Fitting a nanobody to the HecA repeat X2

A phenylalanine in one of the target's loops offers its aromatic ring to the tip of the nanobody's CDR3. The target is adhesin HecA 20-residue repeat X2, from Burkholderiaceae. Every structure and binding outcome here is computed, and none has been measured.

Target sequence: MTNDGLDHIGDRHLDSTVNASQFTISEGDLTNLLRSPNTVSTPVSRTIQSGGSINYVREVNAGQVIGTDKFNNYQPTSTMTVITDKYGNLVTAFPGKLK

Starting nanobody: EVQLVESGGGLVQPGGSLTLSCAASGFTISFYIMAWYRQAPGKKRELVAGIDIDFDTRYADSVKGRFTISRDNAKNSVYLQMNSLRAEDTAVYYCAAEPHVVFPGKEQKTYWGQGTLVTVSS

The predicted pose of the binder on its target:
């Protein structure tokens, strides 16, 4: 039994996911969006440091609604934040802007 | 090799205080909801406190006003200040990292530490 197996208990799992931003597009569509020329050409808006690492922030206009933004009262948004490391690897992406 | 390592647990008298720490490695906490859970013998694991990427906090009713969660993204660490401790706070305390963003209908992965024991006893 792994720690992941213990985390399938529904009450805890559901509570966490209800309080998060959600993508409304599929994982496949997100992957295509992340690799698109529009995303790749979006300039870095800022850098941040966490745990000794530098991360690059892009605020991408996806041209379509891609999810709900917890930080804007769960409203639909076409803005996606994309975070990469110094090597260009994806760290994370989520709907809305990073505060 | 994602890791969360808790520390600061121990034996303390009722009315006392402890600070728990959780150090993360292998990922940045900046983009995770960070939380403390606890589990007493024979009881379900319960949420104690959570802190989102915008620093918004939430607390179990049983600890409001006594416990304070904080995060230091630069140090990749999360803390739980526990004041006015009571016997019922005795438990193993776990640090958890939960995704900030989810896909609908998908089960999301939570990362857990091994826990630190807090015993409140005279």
């Amino acid at each position: 039994m792994t720690n992941d197996g213990l985390d399938h208990i529904g009450d805890r799992h559901l509570d966490s996911t209800v309080n998060a931003s959600q993508f409304t597009i599929s994982e496949g569509d997100l992957t295509n969006l992340l690799r698109s020329p529009n995303t790749v050409s979006t300039p870095v808006s800022r850098t941040i440091q966490s745990g000794g690492s530098i991360n690059y922030v892009r605020e991408v206009n996806a041209g379509q609604v891609i999810g709900t933004d917890k930080f804007n009262n769960y409203q639909p948004t076409s803005t996606m934040t994309v975070i990469t490391d110094k090597y260009g690897n994806l760290v994370t992406a989520f709907p809305g802007k990073l505060k | 090799e994602v890791q969360l390592v808790e520390s600061g647990g121990g034996l303390v008298q009722p009315g006392g205080s402890l600070t728990l720490s959780c150090a993360a490695s292998g990922f940045t906490i900046s983009f995770y909801i960070m939380a403390w859970y606890r589990q007493a013998p024979g009881k379900k694991r319960e949420l104690v406190a959570g802190i989102d990427i915008d620093f918004d906090t939430r607390y179990a009713d049983s600890v409001k006003g006594r416990f304070t969660i904080s995060r230091d993204n630069a140090k990749n660490s999360v803390y739980l200040q526990m004041n006015s401790l009571r016997a019922e706070d005795t438990a193993v305390y776990y640090c958890a990292a939960e995704p900030h963003v989810v896909f609908p209908g998908k089960e999301q992965k939570t990362y857990w530490g091994q826990g630190t024991l807090v015993t409140v006893s005279s």

Numbering runs sequentially along each chain and follows no antibody scheme. At the start, CDR3 lies against that phenylalanine, target F23, and against target F94. CDR1 meets the strands around target I48, and CDR2 sits by target K70 and F71. Each variant mutates the working design, meaning the best nanobody so far.

What does I53->L/E98->D/K109->R do across CDR2 and CDR3? It gives a poorer predicted binder and is dropped. I53 rests on target F71, while E98 only grazes target S16 and K109 has no steady partner. The variant cannot be placed with confidence. Reshaping the side chain against target F71 is a plausible cause, but the three mutations are not separated.

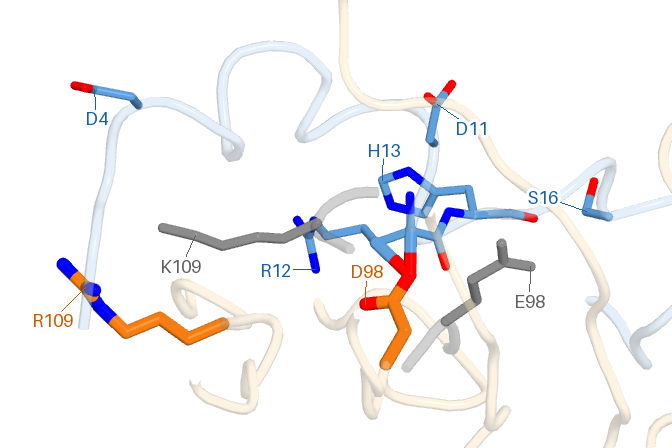
E98->D/K109->R near target D11, R12 and S16, with old side chains gray, new ones orange and target residues blue. Only one of the repeated predictions is pictured each time, with dashes for its possible hydrogen bonds; the text follows the consensus of the predictions, so the two can differ.

How does V101->Q in CDR3 fare? Predicted affinity is lower, so valine stays. It nestles against target S21, F23 and F94, whereas the glutamine variant finds no reliable pose. An amide beside two aromatic rings probably gives up water without gaining hydrogen bonds in return.

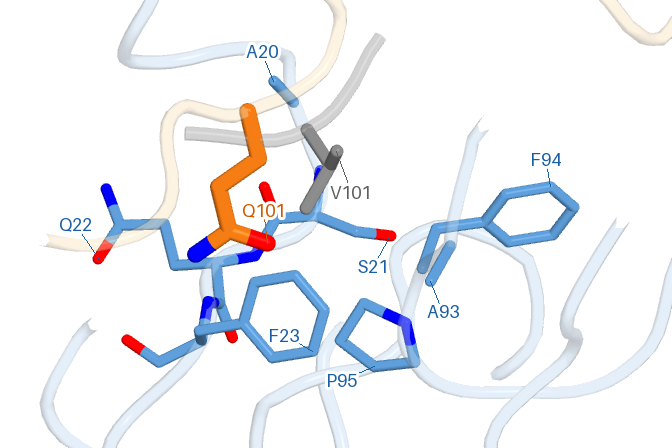
V101->Q, overlaid on the earlier pose, among target S21, F23 and F94.

What follows from S30->R/F31->L in CDR1? The pair is computed to be unfavorable and is set aside. S30 hydrogen-bonds to target S50, and F31 covers target I48, I83, V91, T92 and L98. With both replaced, the docking becomes uncertain. Either the lost hydroxyl or the lost ring could matter.

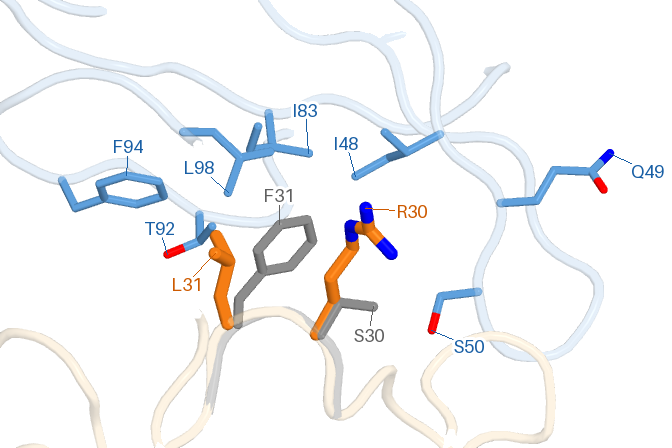
S30->R/F31->L, overlaid on the earlier pose, by target I48, S50 and I83.

What about D54->Q/R58->S in CDR2? This variant is more likely to bind, by the model, and becomes the working design. D54 lay against target F71 and K99. Q54 keeps both, adds target L98, and hydrogen-bonds to the backbone of target K97 and K99, plausibly because glutamine is longer and can donate hydrogen bonds. Position 58 trades a faint touch on target N19 for one on T17. The pose also shifts, and binder H100 gains a hydrogen bond to target T92, so neither mutation can take sole credit.

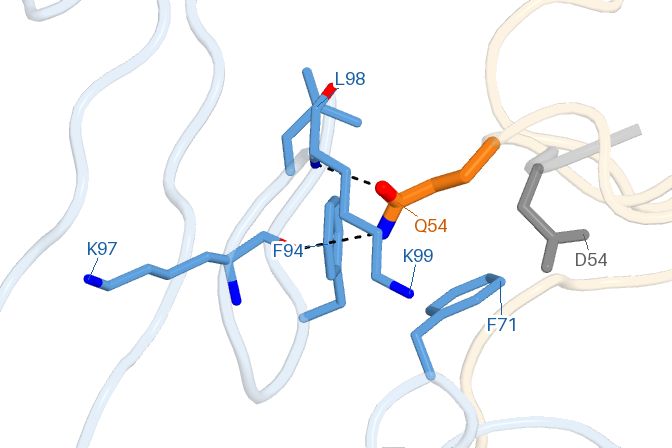
D54->Q beside target F71, K97, L98 and K99.

How does CDR3 respond to P99->M/H100->F? Predicted affinity falls, and neither mutation is kept. P99 contacts target R12 and makes a backbone hydrogen bond to it, while H100 hydrogen-bonds to target T92 and leans on F94. No convincing complex emerges for the variant. Phenylalanine lacks histidine's polar nitrogens, and losing proline may loosen the loop.

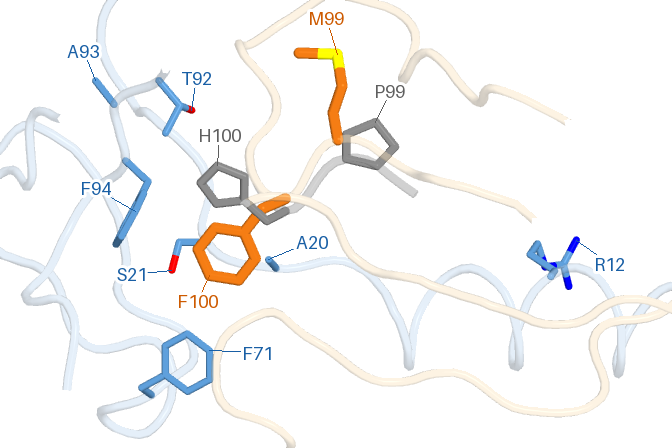
P99->M/H100->F near target R12, T92 and F94.

What happens when Q54->D restores the original aspartate? The reversal makes a poorer predicted binder, so Q54 remains. Its bonds to the backbone of target K97 and K99 give way to an uncertain pose. Because binder S58 is unchanged, this comparison isolates position 54 and supports the inference that the amide suits the target's C-terminal stretch.

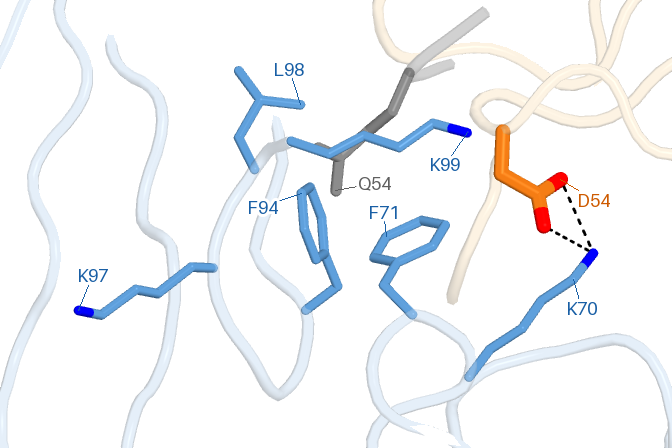
Q54->D beside target F71, K97 and K99.

What is the effect of F31->K in CDR1? It is computed to be strongly unfavorable and is discarded. The ring sits on target I48, I83, V91 and T92, and with lysine the nanobody has no dependable placement. This largely nonpolar patch probably offers nothing to compensate a buried charge.

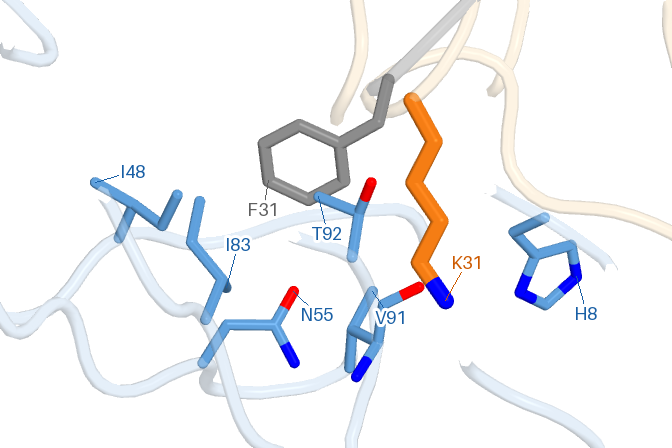
F31->K, overlaid on the earlier pose, by target I48, I83, V91 and T92.

Where does F103->M in CDR3 leave the design? Predicted affinity is about the same, and the working design keeps F103. The ring reaches target I9, F23, S26, E27 and L30, while methionine retains F23 and L30. A flexible hydrophobic chain seems able to supply what matters here.

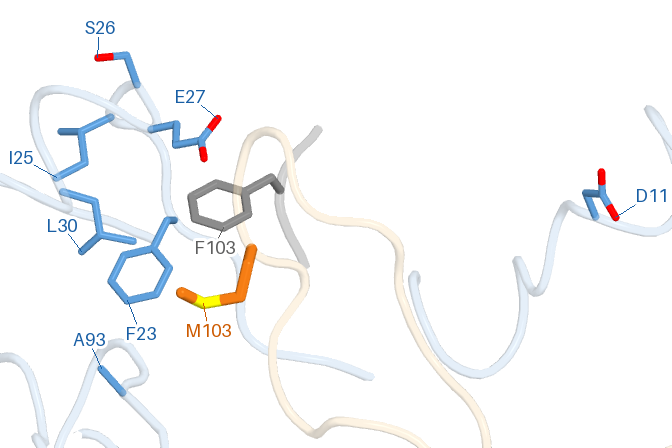
F103->M among target F23, S26, E27 and L30.

What comes of D56->E/F103->M/Q108->R, spanning CDR2 and CDR3? The result is a better predicted binder, and all three mutations are carried forward. D56 hardly reached target F71, but the longer E56 forms a salt bridge with target K99. M103 touches only target F23, and position 108 exchanges a backbone hydrogen bond with target D11 for a light contact with N19. The pose shifts, moving the hydrogen bond of binder H100 from target T92 to S21. The salt bridge may help, though its share cannot be separated from the rearrangement.

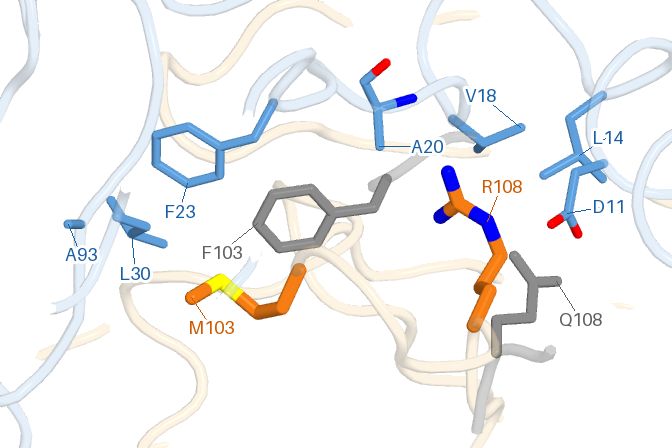
F103->M/Q108->R near target D11, A20 and F23, with the old binder overlaid on the new pose.

How does F31->S in CDR1 compare? By the model, this variant is far less likely to bind, and F31 stays. The ring's contacts with target I48, I83, V91 and T92 give way to an unresolved pose. Serine is presumably too small and polar to cover that surface.

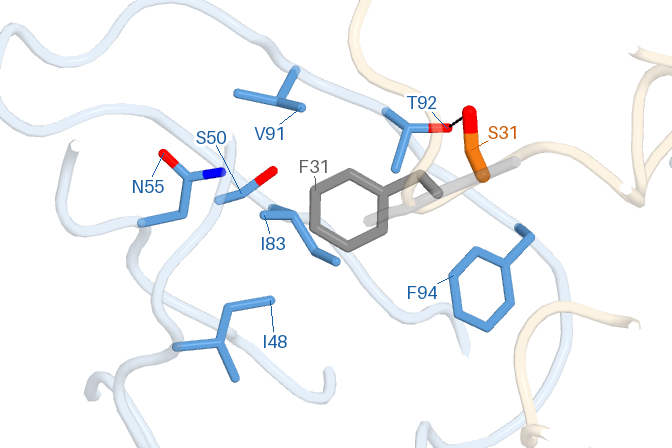
F31->S facing target I48, I83, V91 and T92.

And F31->L on its own? Predicted affinity is again much lower, and the mutation is rejected. Leucine is hydrophobic, yet it yields no trustworthy pose on the same patch. Taken with lysine and serine, this suggests that the site needs the size and flat shape of the ring as well as its nonpolar character.

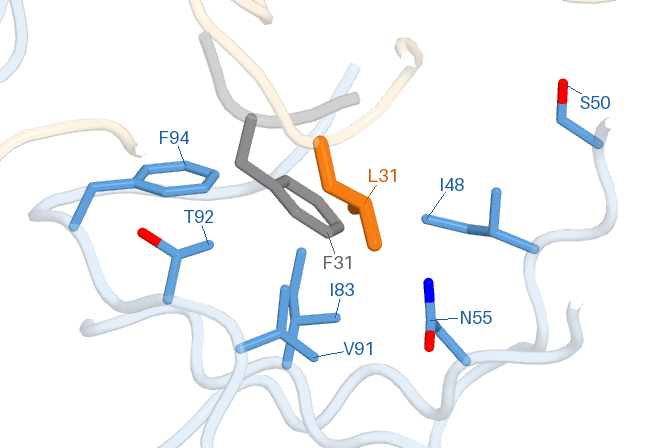
F31->L facing target I48, I83, V91 and T92.

What does A35->R/M103->G do in CDR1 and CDR3? It is computed to be unfavorable, leaving the working design unchanged. A35 has no steady contact, and R35 merely brushes target N19. M103 lies on target F23, which glycine scarcely reaches. Binder V102 gains a backbone hydrogen bond to that residue, but the missing side chain, or the added bulk at 35, may cost more.

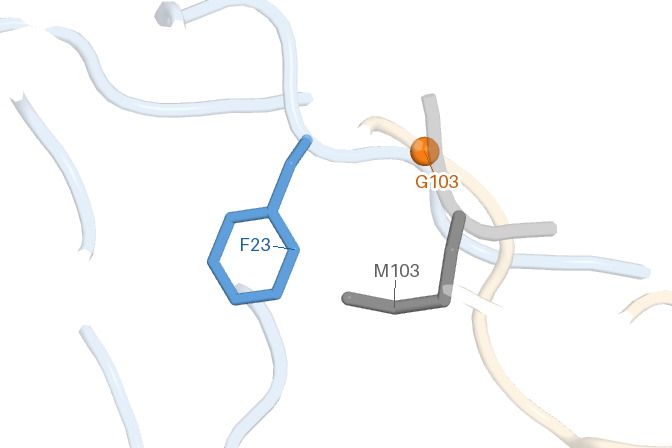
M103->G beside target F23, with the old binder overlaid on the new pose.

How does S30->R/E98->M, also in CDR1 and CDR3, turn out? Predicted affinity is much higher, and this becomes the working design. R30 gives up serine's hydrogen bond to target S50 and lies along target I48 and S50. Position 98 moves from target L14 to V18, which binder framework residue L47 now also meets, and binder V101 gains target P95. Replacing a carboxylate with methionine plausibly completes a hydrophobic cluster around target V18, although neither mutation is tested alone. Arginine is evidently tolerated at 30 here, which points toward leucine as the trouble in S30->R/F31->L.

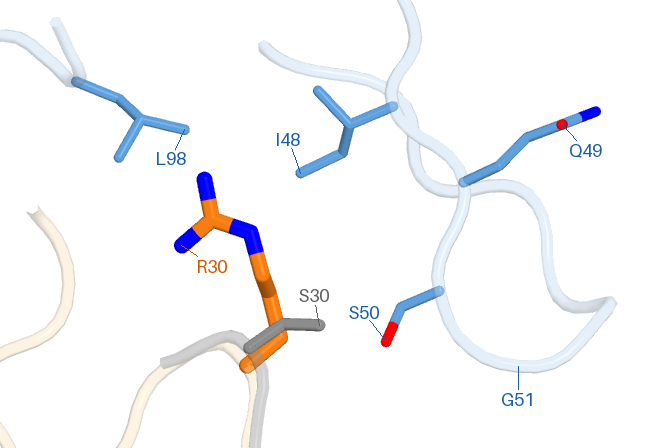
S30->R alongside target I48, Q49 and S50.

What does S58->E bring to CDR2? It makes a far poorer predicted binder, so serine is retained. S58 by now fits against target H13 and L14 and hydrogen-bonds to T17. Glutamate only skims target T17, and CDR3 loses contacts with target A20 and P95. A longer, charged side chain probably cannot fit this close approach.

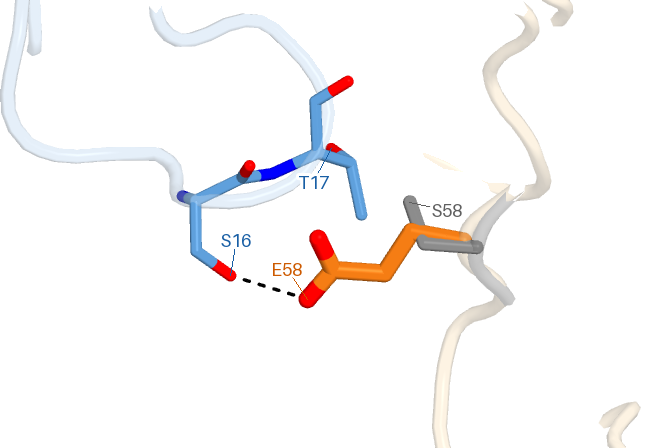
S58->E near target S16 and T17, with the old binder overlaid on the new pose.

What of E56->N, in the same loop? The mutation is computed to be favorable and is adopted. E56 no longer makes its salt bridge and only grazes target T17, while N56 lightly touches target T17 and F71. These contacts do not explain the gain.

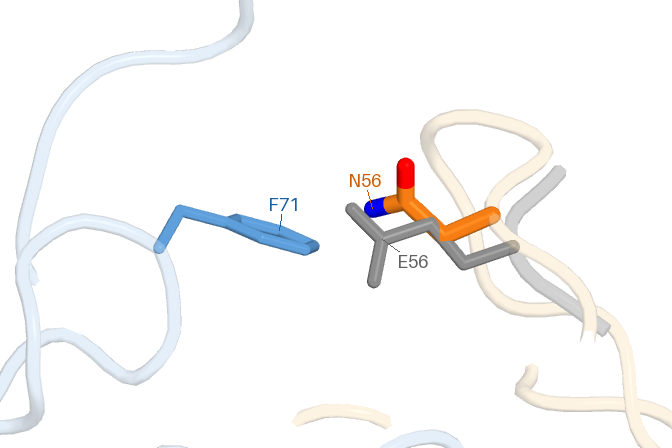
E56->N beside target F71.

How does V101->L/P104->R in CDR3 perform? The model makes it much less likely to bind, and it is not kept. V101 fits among target S21, Q22, F23, F94 and P95, of which leucine holds only the phenylalanines. P104 lies along target F23, T24 and I25, whereas R104 hydrogen-bonds to the backbone of F23 and T24. Despite those bonds, the pose shifts and binder F31 loses target I48. The larger leucine or the loss of proline's rigidity may unseat the loop.

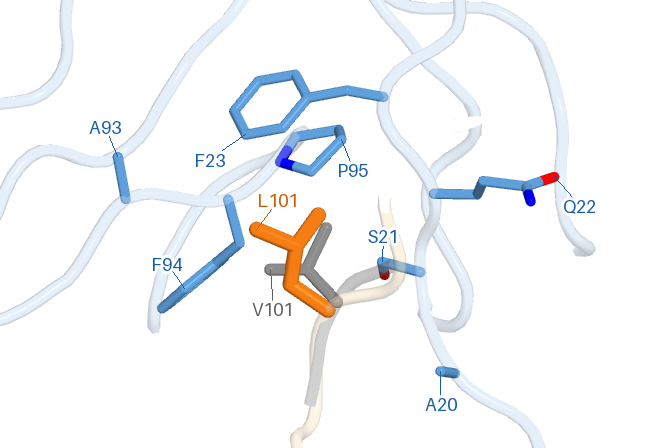
V101->L among target S21, F23, F94 and P95.

What results from F31->T/P104->L in CDR1 and CDR3? Predicted affinity drops sharply, and the working design stands. F31 covers the patch around target I83, and P104 follows target F23 to I25, but the variant has no clear placement. The other substitutions at 31 suggest that losing the ring is explanation enough, leaving the effect of L104 unknown.

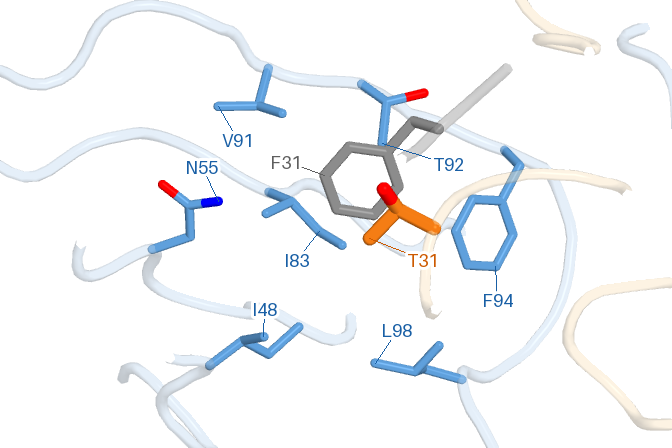
F31->T facing target I48, I83, V91 and T92.

The best design overall carries S30->R/D54->Q/D56->N/R58->S/E98->M/F103->M/Q108->R. It is a far better predicted binder than the start, and its interface is modelled with confidence.

Its sequence: EVQLVESGGGLVQPGGSLTLSCAASGFTIRFYIMAWYRQAPGKKRELVAGIDIQFNTSYADSVKGRFTISRDNAKNSVYLQMNSLRAEDTAVYYCAAMPHVVMPGKERKTYWGQGTLVTVSS

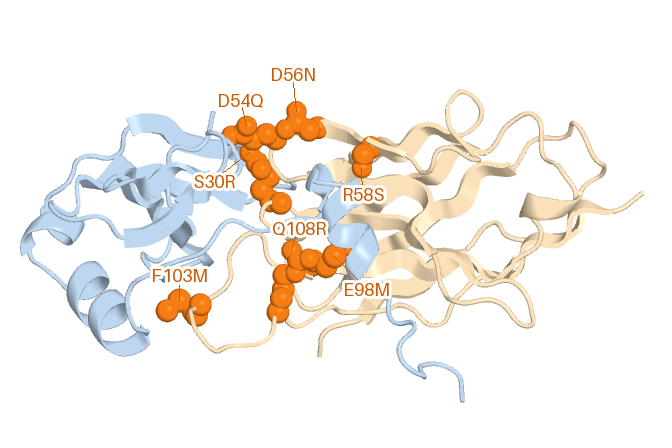
The final complex, with the target pale blue, the binder pale orange and side chains that differ from the start as orange spheres.

For this target, the predictions favor phenylalanine at binder position 31, over target I48, I83, V91 and T92. In CDR3 they favor a compact valine at 101 against target F23 and F94, flanked by H100 and V102, whose backbones pair with the target loop at S21 and F23. Position 103 accepts phenylalanine or methionine. Binder P104 follows the same target loop, and salt bridges join binder K106 to target E27 and binder D52 to target K70.

In CDR2 the predictions favor glutamine at 54 to reach the backbone of target K99, a small serine at 58 to hydrogen-bond with target D15 and T17, and asparagine over glutamate at 56. Methionine at 98, against target V18, is favored together with arginine at 30. The changes to avoid, by the model, are lysine, serine or even leucine at 31, glutamine at 101, and acidic residues at 54 or 58. Paired mutations also advise caution, with less certainty, about replacing the CDR3 prolines or H100, enlarging 101, or removing the side chain at 103.